# Mutating a nanobody against a thioesterase domain-containing protein

Our target was a thioesterase domain-containing protein from Variovorax sp.

Target sequence: MRFVARPEFAHSNGTVVQGGLVTAWLDCAMAFAVNAKDAAAGLASLELKISFLDRADVATFEAEARILRWGRSVVFLEADLWALDGRLIARASSTGKLVRRGA

Starting nanobody, numbered sequentially along the chain: QVQLQESGGGLVQAGGSLRLSCAASGSTLSDYDNGWYRQAPGKQRELLASIPSLGFIFYADSVKDRFTISRDNAKNTVYLQINSLKPEDTAVYYCNSVRYAHGEVEGDYWGQGTQVTVSS

Structure prediction before any mutation:
Amino acid sequence: MRFVARPEFAHSNGTVVQGGLVTAWLDCAMAFAVNAKDAAAGLASLELKISFLDRADVATFEAEARILRWGRSVVFLEADLWALDGRLIARASSTGKLVRRGA
Amino acid sequence: QVQLQESGGGLVQAGGSLRLSCAASGSTLSDYDNGWYRQAPGKQRELLASIPSLGFIFYADSVKDRFTISRDNAKNTVYLQINSLKPEDTAVYYCNSVRYAHGEVEGDYWGQGTQVTVSS
Repeated sequence: MRFVARPEFAHSNGTVVQGGLVTAWLDCAMAFAVNAKDAAAGLASLELKISFLDRADVATFEAEARILRWGRSVVFLEADLWALDGRLIARASSTGKLVRRGA
Repeated sequence: QVQLQESGGGLVQAGGSLRLSCAASGSTLSDYDNGWYRQAPGKQRELLASIPSLGFIFYADSVKDRFTISRDNAKNTVYLQINSLKPEDTAVYYCNSVRYAHGEVEGDYWGQGTQVTVSS
């Protein structure tokens, strides 16, 4: 699944997005992918691995989240964060628990 | 006790626009992940847009160029602007607020929905 997201600016200098915020962004992107596949499903992340590959120093990014395996209770995901200039900024992988969403 | 109330639905001709509102009481919306969903008769509920507590914004591919989610913290309200409406957008539209803690759903609240009907 692909979608466009915009960063929240970090405090220092205002020109580079903090790694913690990039991590939160990709975690949210993967959670969105789960809920978009099944509106009754949420994602509770169990393990996140993030590789910071380049500086997050642009105004606009595009995140792509992919479900690698949809298990009975566990889901495996990947996500990439791209700068609009074509650089791969970060890559994440996640293992999460599927949680049932109520009404 | 969290309560969500949708409004702004109605009958509209194709090409038209509506602004849906979701007013919350009993909670501060910015502490939650907030989303808009819809459900057409005979279909599964579909996620349209999300604004998590950190303020990121996500859209489903089917609506990303036509719908805009926003949050007004002072009014404790989430909005969905729905433009260029098509008959296939006809559905009941729901807002949702959800929060997770320690790998569990801590709160998951839905409004009662607002009907959007798009005539050709």

All structures and outcomes here were predicted rather than measured, and real binding may differ.

## 1. Phe58 to Val

We began in the nanobody's CDR2 with Phe58 to Val, and predicted affinity fell sharply. The phenyl ring had rested against the target's Phe3, Trp25, Cys28, Ala29 and Phe32. With valine, the binder could not be placed reliably, so we can only infer that this short, branched side chain covered too little of that hydrophobic patch. The starting design remained our template, the best design so far.

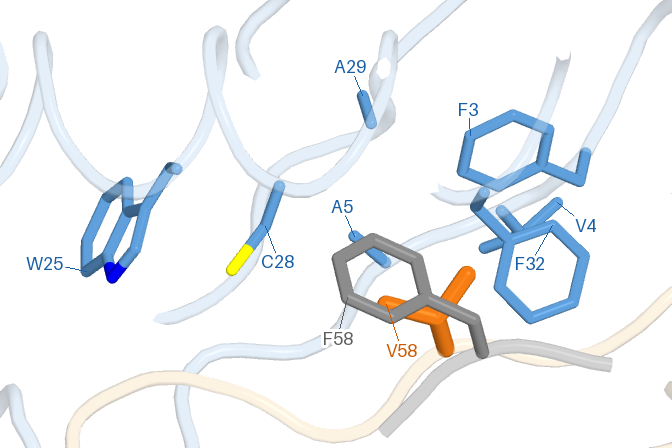
Phe58 to Val, with the old side chain in gray, the new in orange and target residues, including Phe3, Trp25 and Phe32, in blue. The close-ups each come from a single predicted structure, whose polar contacts are dashed; a bond that most other predictions lack is treated as absent in the text.

## 2. Leu54 to Phe

Leu54 to Phe, in the same loop, brought a steep fall in predicted affinity. Leucine had only grazed the target's Ala24, and the mutant gave no trustworthy complex to inspect. Perhaps there was no room for a ring.

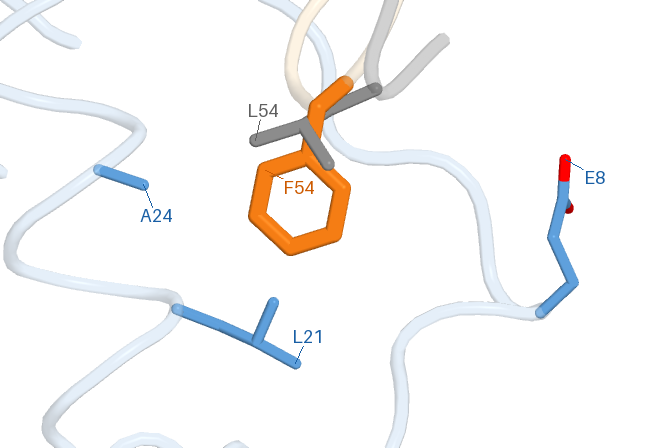
Leu54 to Phe beside the target's Glu8, Leu21 and Ala24.

## 3. Phe58 to Met

With Phe58 to Met, predicted affinity rose, and this became the template. Methionine kept the contacts with the target's Phe3, Cys28 and Phe32, while giving up Trp25 and Ala29. Notice that the better design touched less here. A long, flexible hydrophobic chain may have fitted more comfortably than a ring, while reaching farther than valine.

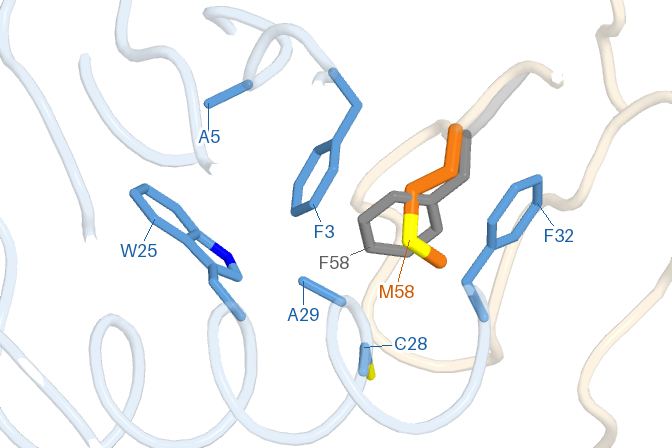
Phe58 to Met among target residues including Phe3, Cys28 and Phe32.

## 4. Val98 to Glu

Over in CDR3, Val98 to Glu lowered predicted affinity. Valine had lain against the target's Arg101, and glutamate formed a salt bridge with it. That sounds attractive, but the binder's Asp108 lost its own bridge to that arginine, and its Tyr37 left the target's Asn35 to hydrogen-bond with Arg101. The new charge seemed to disturb an existing network.

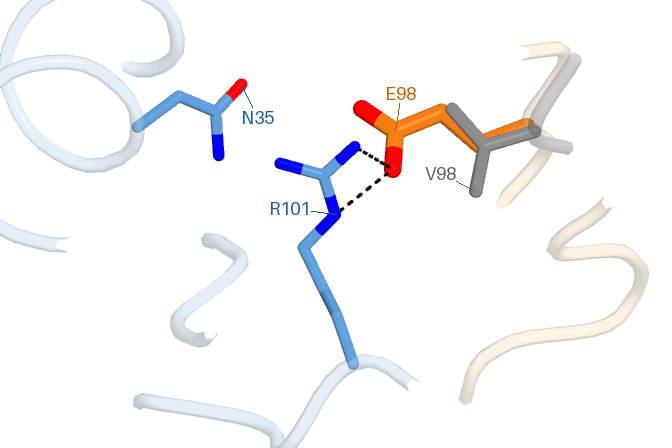
Val98 to Glu with the target's Asn35 and Arg101.

## 5. Pro52 to Leu

Pro52 to Leu, in CDR2, left predicted affinity about where it was. Both side chains leaned on the target's Cys28. Elsewhere, the binder's Phe56 traded the target's Ala5 for Ala24, its Glu104 gained a salt bridge to Lys97, and its Trp110 gained a hydrogen bond to the Gly102 backbone. These shifts brought no clear benefit, and the template kept proline.

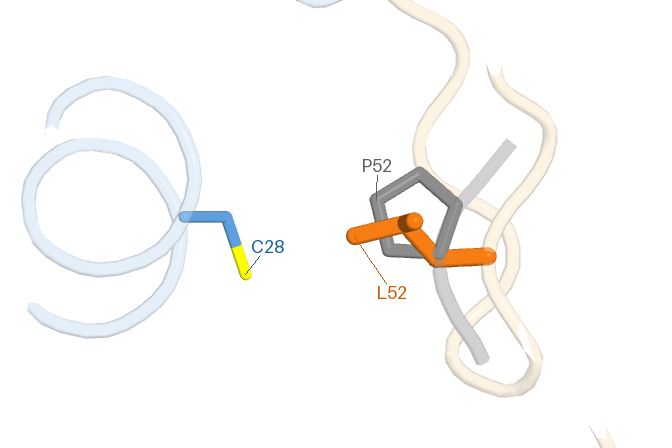
Pro52 to Leu next to the target's Cys28.

## 6. Pro52 to Ser

Next came Pro52 to Ser, and predicted affinity rose. Serine only brushed the target's Cys28, where proline had sat snugly. The binder's Phe56 shift and Glu104 salt bridge appeared again, but leucine had produced those too, so they hardly explained the gain. Possibly a small polar residue suited the loop better. The template now carried Ser52 and Met58.

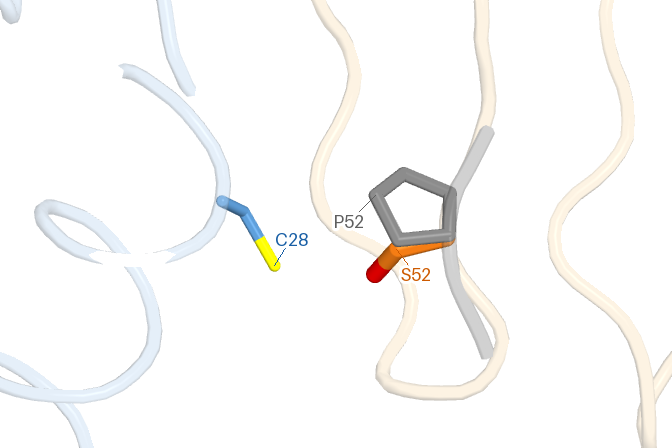
Pro52 to Ser next to the target's Cys28.

## 7. Asn96 to Thr

At the base of CDR3, Asn96 to Thr made predicted affinity fall. Asparagine had hydrogen-bonded to the target's Arg101, which threonine scarcely reached, and the binder's Tyr37 lost its hold on the target's Asn35. Being polar was apparently not enough without the amide's reach and shape.

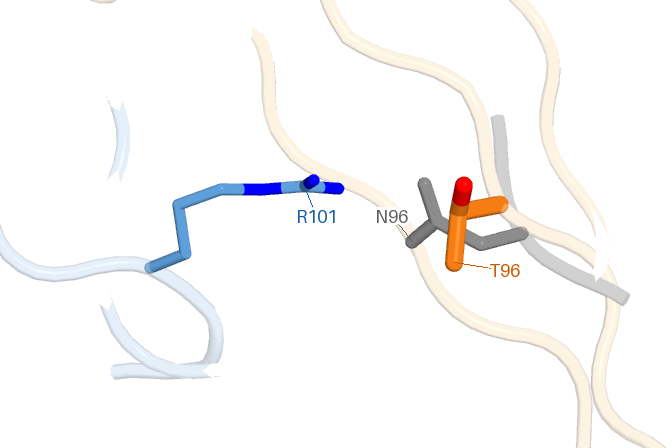
Asn96 to Thr beside the target's Arg101.

## 8. Ile57 to Ala

Predicted affinity hardly moved with Ile57 to Ala, in CDR2. Isoleucine had only skimmed the target's Val4 and Arg6, and alanine made no lasting contact. Although the binder's Met58 slipped off the target's Phe3, position 57 seemed to contribute little. The template stood.

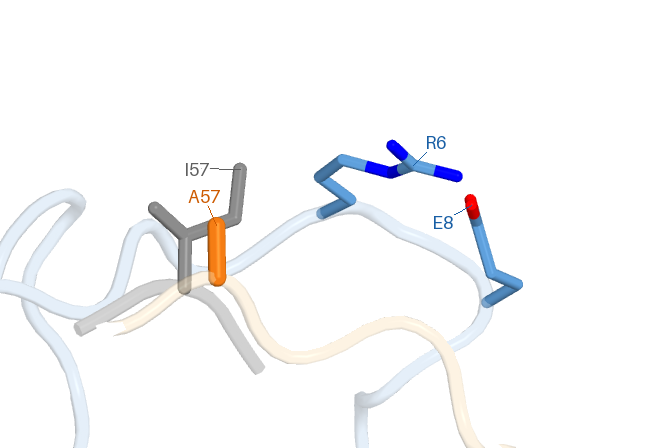
Ile57 to Ala near the target's Arg6 and Glu8.

## 9. Tyr100 to Lys

This step took Tyr100 to Lys in CDR3, and predicted affinity fell. Tyrosine had covered the target's Val99, whereas lysine merely grazed Leu43. The binder's Val98 and Val105 also lost their packing against the target, and the Glu104 salt bridge broke. The ring had probably helped position the whole loop.

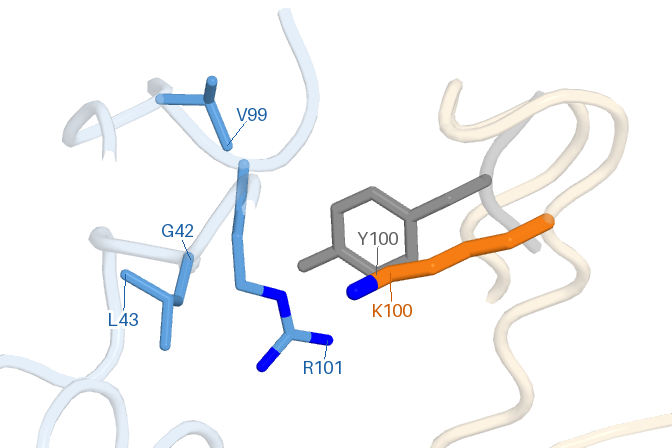
Tyr100 to Lys with the target's Gly42, Leu43, Val99 and Arg101.

## 10. Val105 to Asp

Farther along CDR3, Val105 to Asp produced a fall in predicted affinity. Valine had nestled against the target's Val99, while aspartate found no steady partner. Among other shifts, the binder's Val98 came off the target's Arg101 and the Glu104 bridge disappeared. As in the previous step, a charge seemed a poor replacement for a hydrophobic contact.

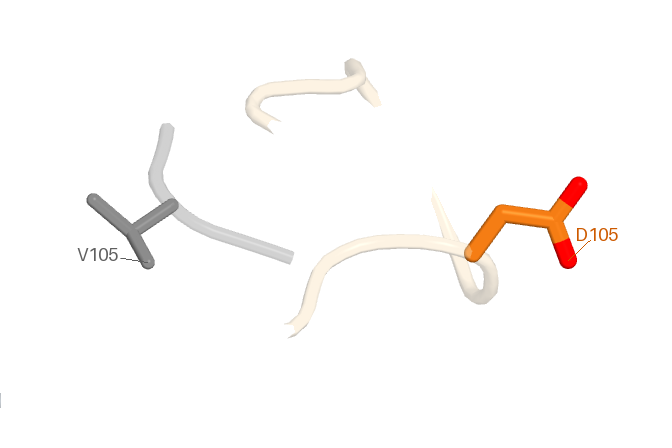
Val105 to Asp, with the old binder laid onto the new pose and no target residue close enough to draw.

## 11. Phe56 to Tyr

Back in CDR2, predicted affinity dropped with Phe56 to Tyr. Both rings lay against the target's Leu21, Ala24, Trp25 and Cys28, so the local contacts offered no explanation, although the binder's Glu104 lost its bridge to the target's Lys97. One possibility is the cost of burying a hydroxyl in a nonpolar patch.

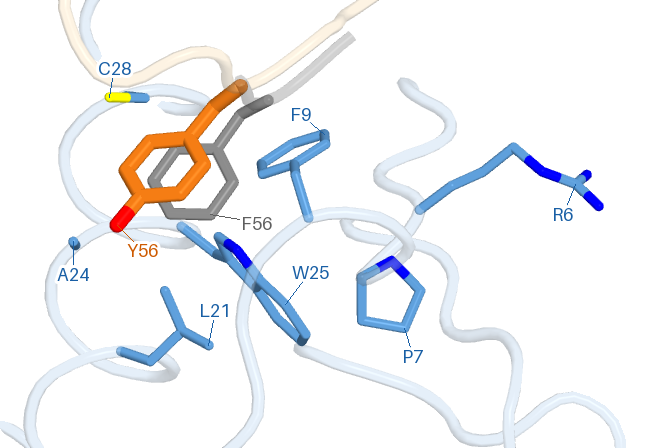
Phe56 to Tyr among target residues including Leu21, Ala24, Trp25 and Cys28.

## 12. Met58 to Tyr

Met58 to Tyr sent predicted affinity far below the template's. Tyrosine still touched the target's Phe3 and Phe32, but lost Cys28. Think back over this position: methionine beat phenylalanine, while valine and tyrosine both fared badly. The site seemed to need nonpolar reach, reward flexibility and resist an added hydroxyl.

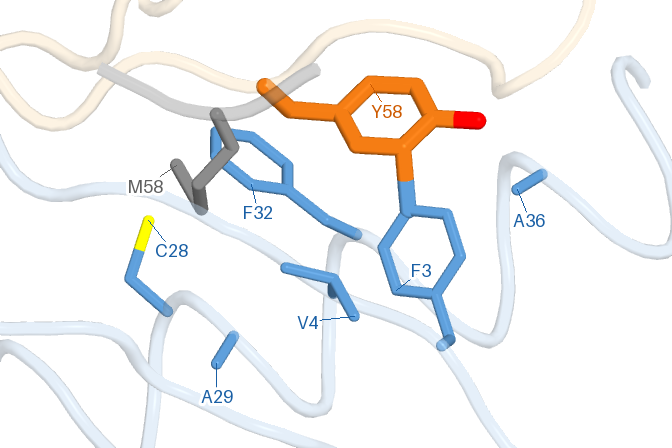
Met58 to Tyr among target residues including Phe3, Cys28 and Phe32.

## 13. Asn96 to Tyr

After Asn96 to Tyr in CDR3, predicted affinity fell. Tyrosine preserved the hydrogen bond to the target's Arg101 and even added packing there. However, the binder's Val98 lost that arginine, and its Tyr37 lost the target's Asn35, just as with threonine. Asparagine probably fitted best because it left its neighbors undisturbed.

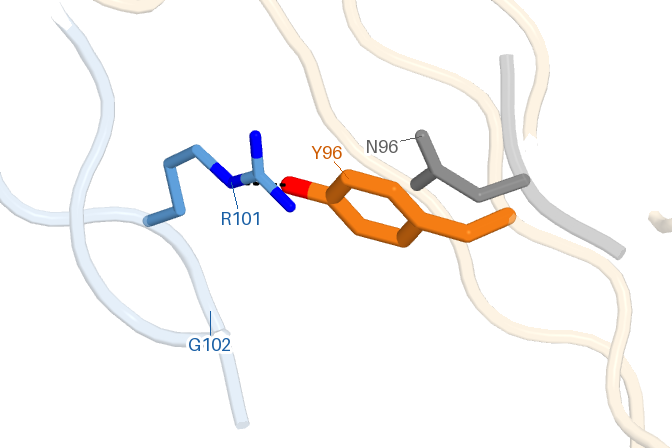
Asn96 to Tyr beside the target's Arg101 and Gly102.

## 14. Ile51 to Tyr

Ile51 to Tyr, in CDR2, made little difference to predicted affinity. Neither residue held a steady contact with the target. Packing shifted around the binder's Phe56 and Met58, and its Lys64 approached the target's similarly charged Arg6, with no clear net effect. Isoleucine stayed.

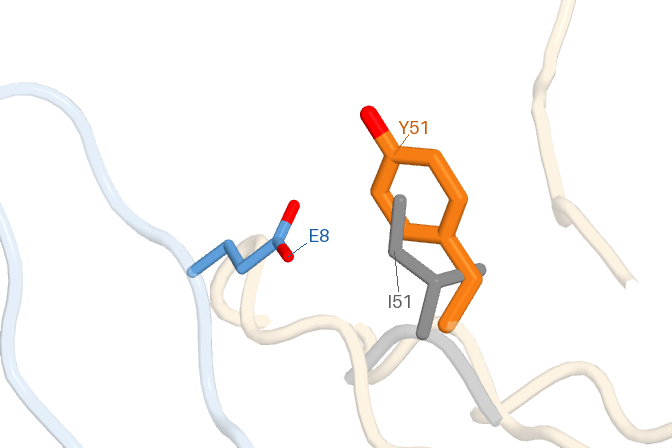
Ile51 to Tyr with the target's Glu8.

## 15. Ile57 to Thr

With Ile57 to Thr, predicted affinity held roughly steady. Glancing contacts with the target's Val4 and Arg6 gave way to equally faint ones with Arg2 and Phe3. Like alanine earlier, threonine suggested a tolerant position, and it was not carried forward.

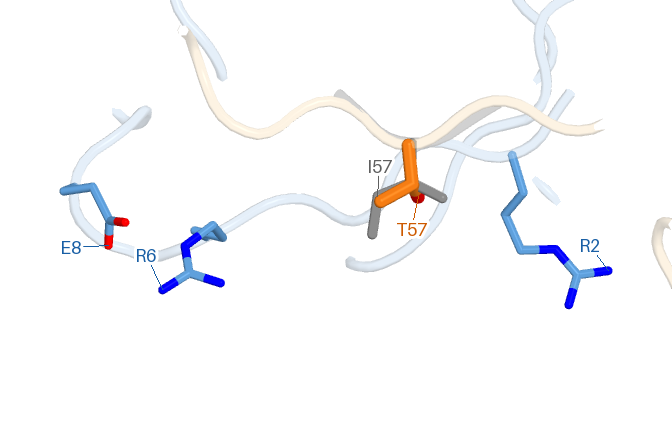
Ile57 to Thr near the target's Arg2, Arg6 and Glu8.

## 16. Tyr59 to Asn

Tyr59 to Asn, also in CDR2, left predicted affinity essentially unchanged. Tyrosine had lightly touched the target's Arg2, Phe3 and Phe32, and asparagine brushed Val4 and Phe32. The binder's Met58 again parted from the target's Phe3 at no evident cost. The template was kept.

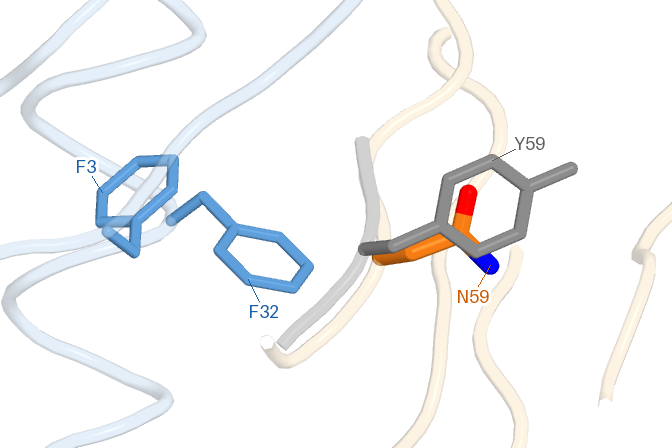
Tyr59 to Asn near the target's Phe3 and Phe32.

## What the predictions favored

So where did we end up? The best design carried Phe58 to Met and Pro52 to Ser. Its predicted affinity was far above that of the start, and its interface was modelled with moderate confidence.

Final sequence: QVQLQESGGGLVQAGGSLRLSCAASGSTLSDYDNGWYRQAPGKQRELLASISSLGFIMYADSVKDRFTISRDNAKNTVYLQINSLKPEDTAVYYCNSVRYAHGEVEGDYWGQGTQVTVSS

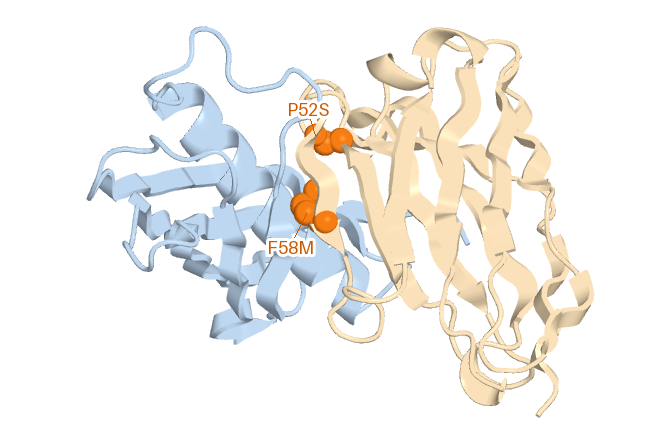
The final complex, with the target in pale blue, the binder in pale orange and the mutated Ser52 and Met58 side chains as orange spheres.

In the binder's CDR2, the predictions favored nonpolar side chains against the target's helical face from Leu21 to Phe32: a plain phenyl ring at 56 and a flexible methionine at 58, with a small serine nearby at 52. The framework's Tyr37, Arg45 and Leu47 contacted the adjoining surface, but were never varied.

In CDR3, they favored an aromatic Tyr100 and a hydrophobic Val105 against the target's Val99. Around the target's Arg101, they preferred the binder's existing arrangement: an amide at 96, a valine at 98 and the salt bridge from Asp108.

Binder positions 51, 57 and 59 tolerated the mutations tried. What the predictions discouraged was a ring at 54, tyrosine at 56 or 58, a short side chain at 58, a charge at 98, 100 or 105, and any replacement at 96 that unsettled the contacts around it.